# An antibody Fv against the helical face of a phage protein

The binder covers a mostly helical, strongly charged surface of a phage protein. Its light chain lies along a lysine-rich stretch near the start of the target sequence, and its heavy chain meets a helix carrying a histidine, two acidic residues and a lysine. All structures and binding effects here are predicted by computation, not measured in a laboratory.

The target sequence is: MKKNYRTAYNQLKKLGVTVYEDDDGFRISGEDNYPEVWADYYCEFGGTVLDDFGVNHKINDILEKQGLFAEWENTGVLGVAEL

The starting Fv is: VH: EVKLHQSGAELVNPGASVKISCKAPGYTSTFLAIEWVKQRPGHGLEWIGEIFLSRGTTNYNEKFKDKATFTADTSSNTAYMQLSSLTSDDSAVYYCAKGSLNYWGQGTTVTVSS VL: DIELTQSPSSMYASLGERVTITCKASQDVDDVLNWFQQKPGKSPKTLIYHADELQDGVPSRFSGSGSGQDYSLIISSLEFEDMGIYYCLQGDEKPETFGGGTKLELK

Numbering runs sequentially along each chain, without a standard antibody scheme. Each variant is made from, and compared with, the parent sequence, meaning the best design so far.

## The heavy chain at the acidic patch

Heavy Arg55, in CDR-H2, forms salt bridges with target Asp61 and Glu64, lies against His57, Asn60 and Asp61, and hydrogen-bonds to the Asn60 backbone. Which way does heavy p.Arg55Lys shift affinity? Downward, by prediction, and the parent sequence stays. The variant has no reliable pose. Lysine keeps the charge, but its single amino group may be unable to engage several partners at once.

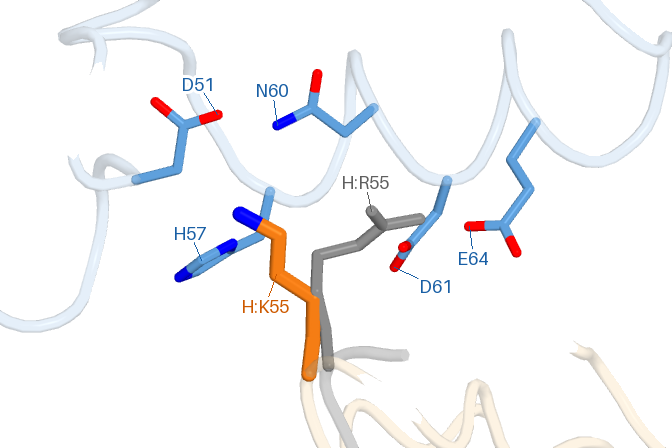
Heavy p.Arg55Lys overlaid on the parent pose near target His57, Asn60, Asp61 and Glu64, with the old side chain gray, the new one orange and target residues blue. Only one of the repeated predictions is pictured each time, with dashes for its possible hydrogen bonds; the discussion ignores those that don't recur across predictions.

Heavy Leu32 hydrogen-bonds to target Glu64 through the backbone, and heavy Ser54 also bonds to Glu64. Are heavy p.Leu32Gly and p.Ser54Asp together enhancing, neutral or detrimental? They are predicted to be strongly detrimental and are dropped. No dependable pose emerges. Aspartate could repel Glu64, and glycine could loosen CDR-H1, but their effects cannot be separated.

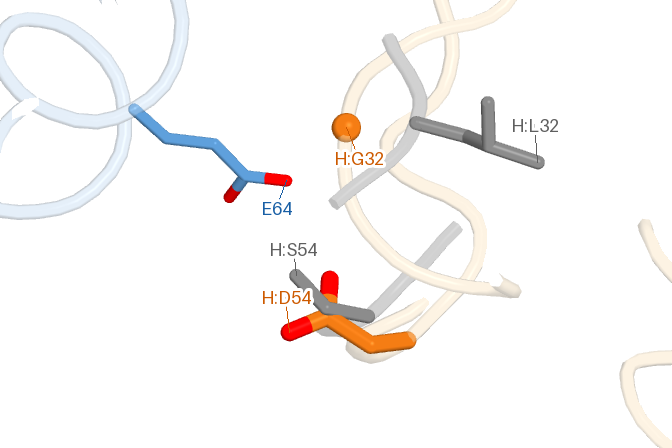
Heavy p.Leu32Gly and p.Ser54Asp overlaid on the parent pose beside target Glu64.

Does binding survive heavy p.Arg55Tyr, which replaces the arginine bridging target Asp61 and Glu64? Predicted binding weakens, so arginine stays. The variant's placement is uncertain. A rigid ring may fit poorly among the polar groups that a flexible side chain can reach.

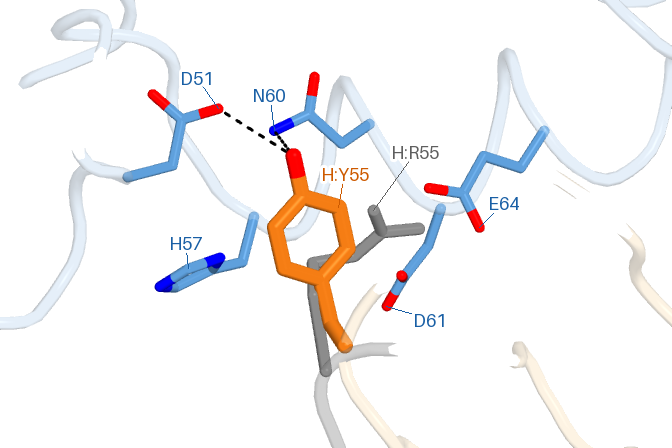
Heavy p.Arg55Tyr near target His57, Asn60, Asp61 and Glu64.

Heavy Phe52 rests against target Asp61 and Lys65. Would heavy p.Phe52Trp help or hurt? It is expected to hurt badly and is not kept. Without a trustworthy pose the cause is unclear, though the larger indole may crowd a space that suits a phenyl ring.

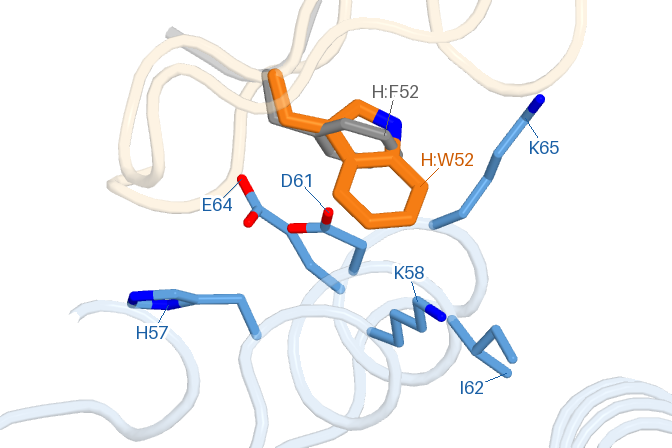
Heavy p.Phe52Trp overlaid on the parent pose among target His57, Asp61, Glu64 and Lys65.

## The light chain and the heavy H1 and H3 loops

Light Asp30, in CDR-L1, forms a salt bridge with target Lys14. Would the binder hold on more firmly with light p.Asp30Gly? No, it is predicted to hold far less firmly, and aspartate remains. The complex cannot be modelled with confidence. Glycine removes the charged partner for Lys14 and may also make the loop floppier.

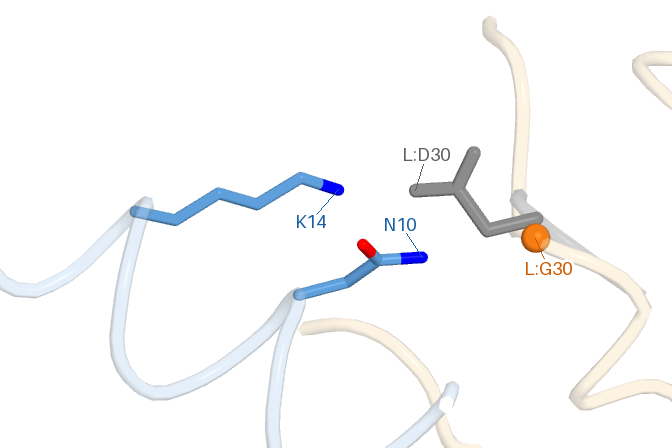
Light p.Asp30Gly overlaid on the parent pose near target Asn10 and Lys14.

Heavy Phe31, in CDR-H1, lies against target Glu64, while heavy Ser100, in CDR-H3, only grazes target Lys65. Is binding preserved with heavy p.Phe31Arg and p.Ser100Leu? It is preserved and improved in the prediction, and this variant becomes the parent sequence. Heavy Arg31 touches both Glu64 and target Leu83, and heavy Leu100 settles against Lys65. Arginine plausibly suits the acidic surroundings, while leucine can cover the hydrocarbon stem of a lysine. Neither substitution can take the credit alone.

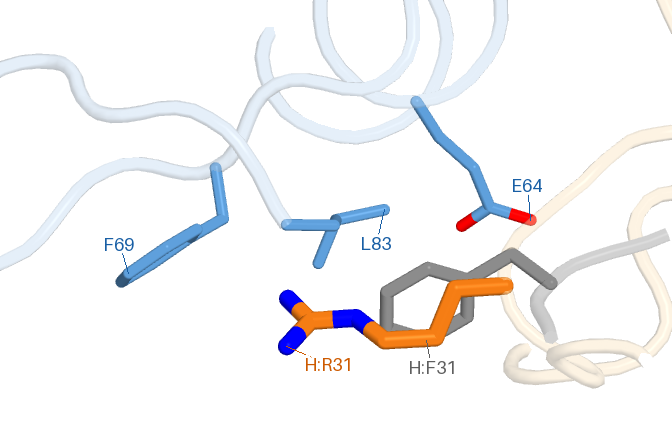
Heavy p.Phe31Arg near target Glu64, Phe69 and Leu83.

Heavy Arg31 now contacts target Glu64 and Leu83, and light Asp52 forms a salt bridge with target Lys3. In which direction do heavy p.Arg31Glu and light p.Asp52Glu move affinity? It likely drops steeply, and neither is carried forward. No convincing pose is found. The heavy substitution puts a negative charge near Glu64, and the light one lengthens a side chain that already reaches its partner. Either could contribute.

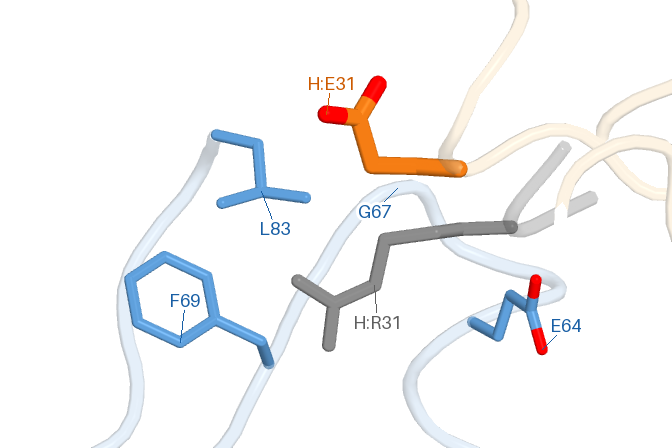
Heavy p.Arg31Glu near target Glu64, Phe69 and Leu83.

Light Val32 sits against target Thr7, and light Lys94 lies close to the like charge of target Lys65. How should light p.Val32Asn with p.Lys94Glu be classified? As strongly detrimental in the model, leaving the parent sequence unchanged. The pose is unreliable. Reversing the charge looks attractive, but Lys65 already has three glutamate partners, heavy Glu35, heavy Glu50 and light Glu96, which another acid might repel. Losing valine's nonpolar contact could equally be responsible.

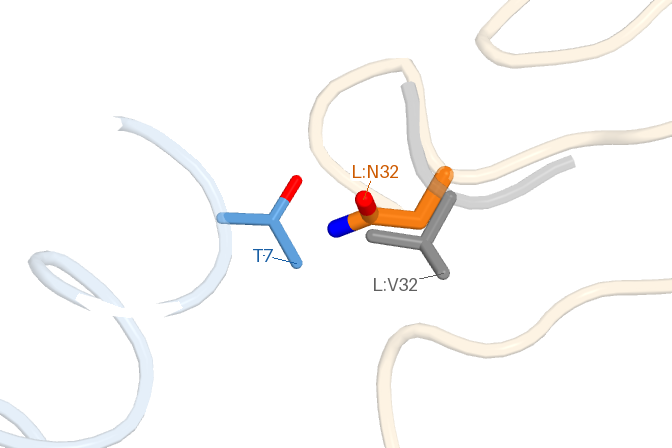
Light p.Val32Asn overlaid on the parent pose beside target Thr7.

Heavy Leu32 makes its hydrogen bond to target Glu64 through the backbone. Does binding survive heavy p.Leu32Tyr intact? Yes, and it is predicted to improve, making this the parent sequence. The tyrosine itself hardly meets Glu64, but heavy Arg31 gains a salt bridge to that residue as heavy Ser54 loses its hydrogen bond to it. The benefit may be indirect, arising from how the ring positions the loop.

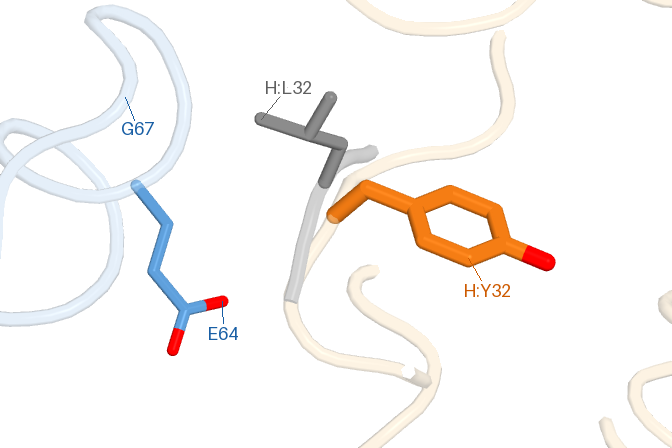
Heavy p.Leu32Tyr near target Glu64 and Gly67.

Light His50, in CDR-L2, touches target Lys3 and Asn4, makes a backbone hydrogen bond with Lys3 and also bonds to target Gln66. Would light p.His50Ile help or hurt the interaction? The prediction is that it hurts severely, so histidine stays. There is no credible pose. Isoleucine has no side-chain donor or acceptor, which probably matters where the binder links two polar segments of the target.

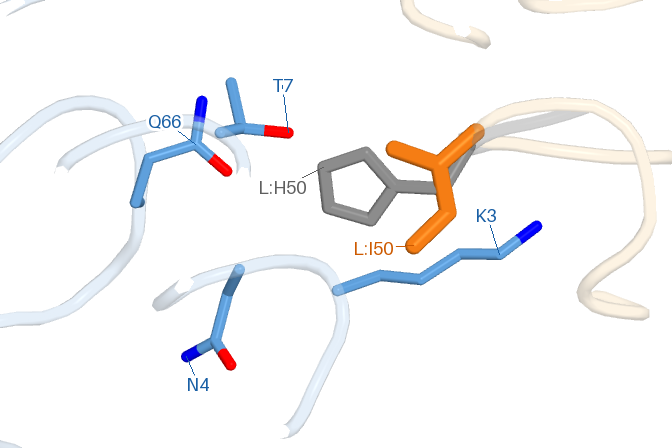
Light p.His50Ile overlaid on the parent pose among target Lys3, Asn4, Thr7 and Gln66.

In the current parent sequence, light Asp30 hydrogen-bonds to target Asn10. Would light p.Asp30Gly give a firmer hold in this setting? No, the computed hold is weaker, and the substitution is set aside. Glycine makes no consistent contact with the target. Both tests suggest that a polar side chain is useful here, whether it meets Asn10 or Lys14.

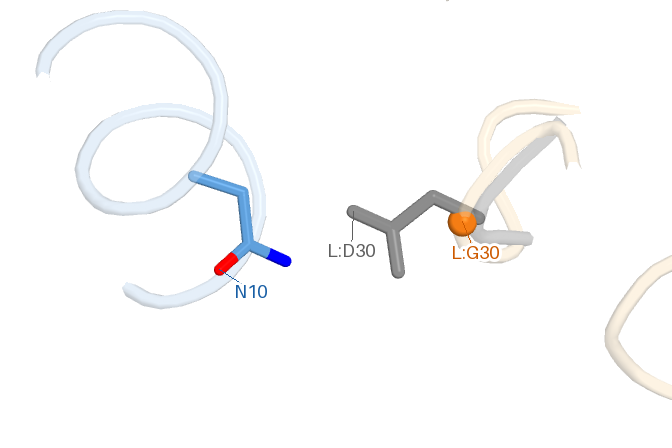
Light p.Asp30Gly beside target Asn10.

Heavy Leu100 rests on target Lys65. Is binding preserved in the heavy p.Leu100Pro variant? Yes, predicted binding is essentially unchanged, and the parent sequence keeps leucine. Proline lies against Lys65 too, suggesting that nonpolar contact matters more here than the exact shape providing it.

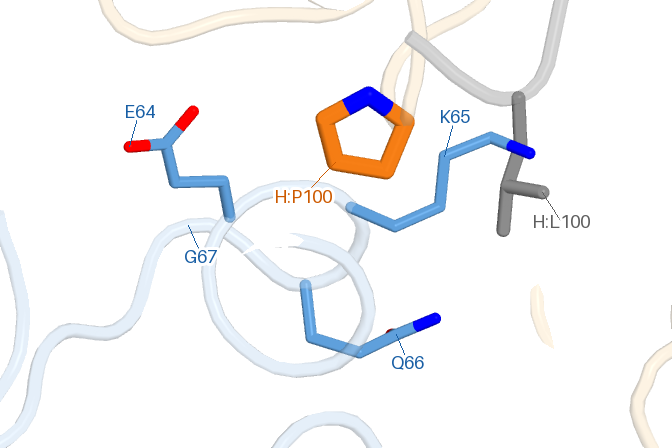
Heavy p.Leu100Pro near target Glu64, Lys65 and Gln66.

## CDR-H2 along the target helix

Heavy Phe52 spans target Asp61 and Lys65. Which way does heavy p.Phe52His push affinity? Sharply downward, according to the prediction, and phenylalanine is retained. Histidine touches Asp61 but loses Lys65. Heavy Arg31 also loses its salt bridge to target Glu64, and heavy Arg55 no longer lies against Asp61. Taken with the tryptophan result, this suggests that the site needs a nonpolar ring of phenylalanine's size.

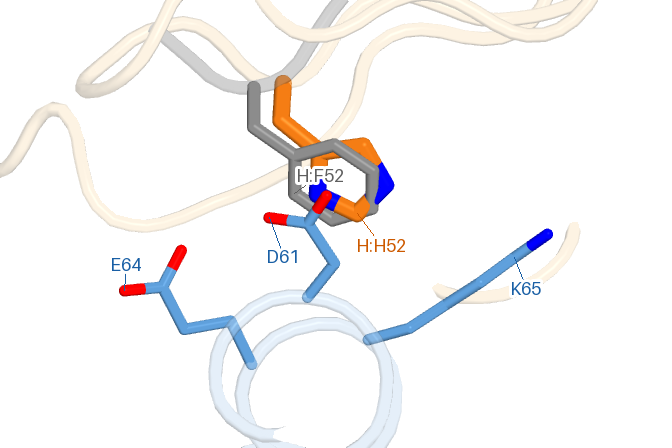
Heavy p.Phe52His near target Asp61, Glu64 and Lys65.

Heavy Thr57 touches target His57 and hydrogen-bonds to target Asp61. Is heavy p.Thr57Ile enhancing, neutral or detrimental? It is modelled as highly detrimental and is discarded. Isoleucine keeps the contact with target His57, but the hydrogen bond disappears, the pose shifts and heavy Arg55 stops packing against Asp61. The likely cost is depriving that aspartate of a hydrogen-bond donor.

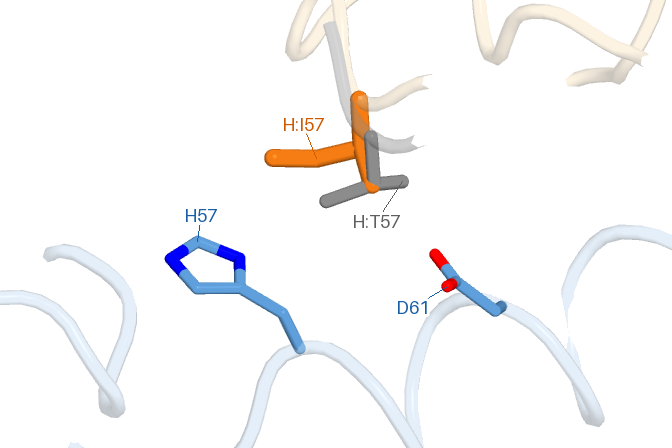
Heavy p.Thr57Ile beside target His57 and Asp61.

Does binding survive heavy p.Thr57Tyr, at the same threonine that meets target His57 and Asp61? Yes, it is predicted to stay about level, so threonine remains. Tyrosine lies against both target residues without keeping the hydrogen bond. Heavy Asn59 now bonds to Asp61 instead, and heavy Arg55 bonds to target His57. Meanwhile, Arg55 loses its packing against Asp61, and heavy Arg31 its salt bridge to target Glu64. The replacement donor for Asp61 may explain why tyrosine is tolerated where isoleucine is not.

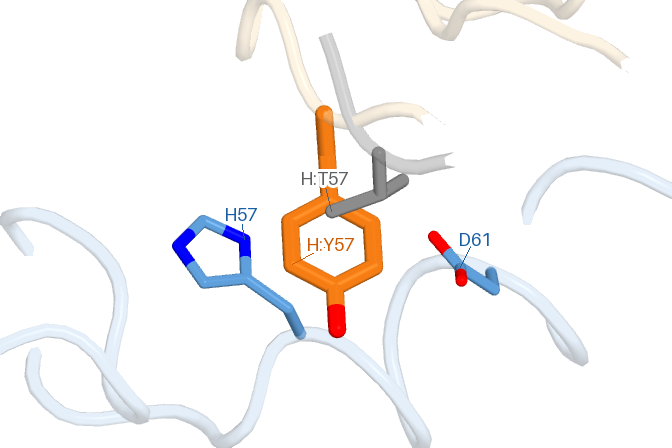
Heavy p.Thr57Tyr beside target His57 and Asp61.

## Charged contacts across both chains

Heavy Arg31 forms a salt bridge with target Glu64 and touches Leu83, while light Asp92 pairs with target Lys14. Would heavy p.Arg31Asn with light p.Asp92Thr help or hurt? Together they are expected to hurt greatly, and both are dropped. The binder has no dependable placement. Each substitution removes a charged partner for the target, but how the loss divides between them is unknown.

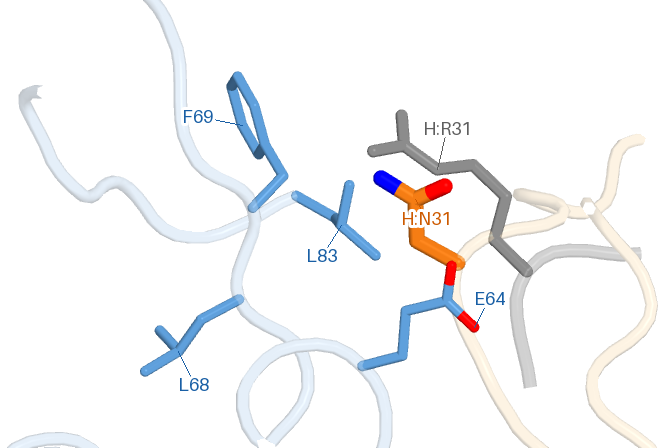
Heavy p.Arg31Asn near target Glu64, Phe69 and Leu83.

Heavy Arg55 lies against target His57, Asn60 and Asp61, with salt bridges to Asp61 and Glu64. Would the binder grip more firmly with heavy p.Arg55Gln? Yes, a firmer grip is predicted, and the substitution is carried forward. Glutamine hydrogen-bonds to target His57, Asn60 and Glu64 and packs against the latter two, while heavy Thr57 loses its contact with target His57. An amide can both donate and accept hydrogen bonds. Given the lysine and tyrosine results, reaching several polar partners seems more important than positive charge, although those variants have an earlier parent sequence.

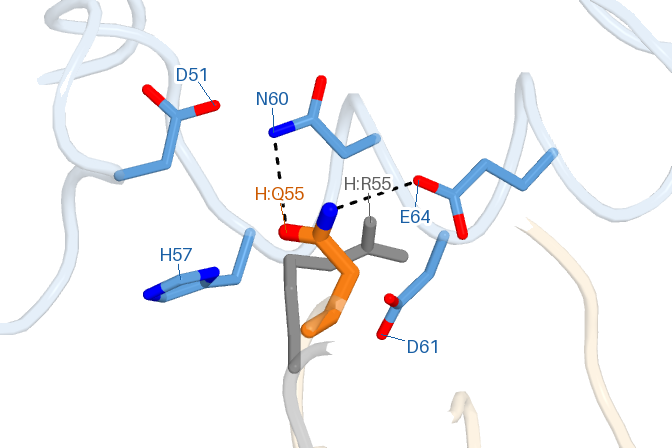
Heavy p.Arg55Gln near target His57, Asn60, Asp61 and Glu64.

## The interface as a whole

The best design carries heavy p.Phe31Arg, p.Leu32Tyr, p.Arg55Gln and p.Ser100Leu, with the light chain unchanged. It is predicted to bind far better than the starting Fv, and its interface is modelled with confidence.

Its sequence is: VH: EVKLHQSGAELVNPGASVKISCKAPGYTSTRYAIEWVKQRPGHGLEWIGEIFLSQGTTNYNEKFKDKATFTADTSSNTAYMQLSSLTSDDSAVYYCAKGLLNYWGQGTTVTVSS VL: DIELTQSPSSMYASLGERVTITCKASQDVDDVLNWFQQKPGKSPKTLIYHADELQDGVPSRFSGSGSGQDYSLIISSLEFEDMGIYYCLQGDEKPETFGGGTKLELK

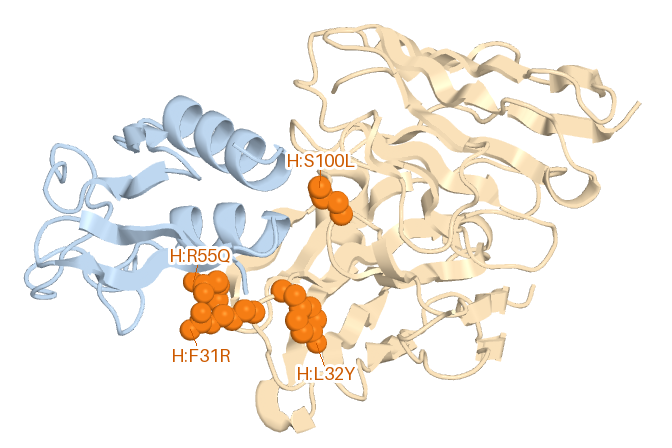
The whole final complex, with the target pale blue, the binder pale orange and the side chains that differ from the start shown as orange spheres.

The predictions favor enclosing target Lys65 with both acids and nonpolar side chains: heavy Glu35, heavy Glu50 and light Glu96 for its charge, and heavy Phe52 and leucine or proline at heavy 100 for packing. Along the same helix, they favor glutamine at heavy 55 for target His57, Asn60 and Glu64, and a donor such as heavy Thr57 for target Asp61. Arginine at heavy 31 sits against target Glu64 and Leu83, with tyrosine beside it at heavy 32.

On the light chain, the favored design keeps His50 between target Lys3, Asn4 and Gln66, Asp30 by target Asn10, and Asp31, Asp52 and Glu53 around Lys3.

The predictions argue against tryptophan or histidine at heavy 52, lysine or tyrosine at heavy 55, isoleucine at heavy 57 or light 50, and glycine at light 30. More tentatively, since the evidence comes from paired substitutions, they discourage adding acids near target Glu64 or removing the charged side chains at heavy 31 and light 92.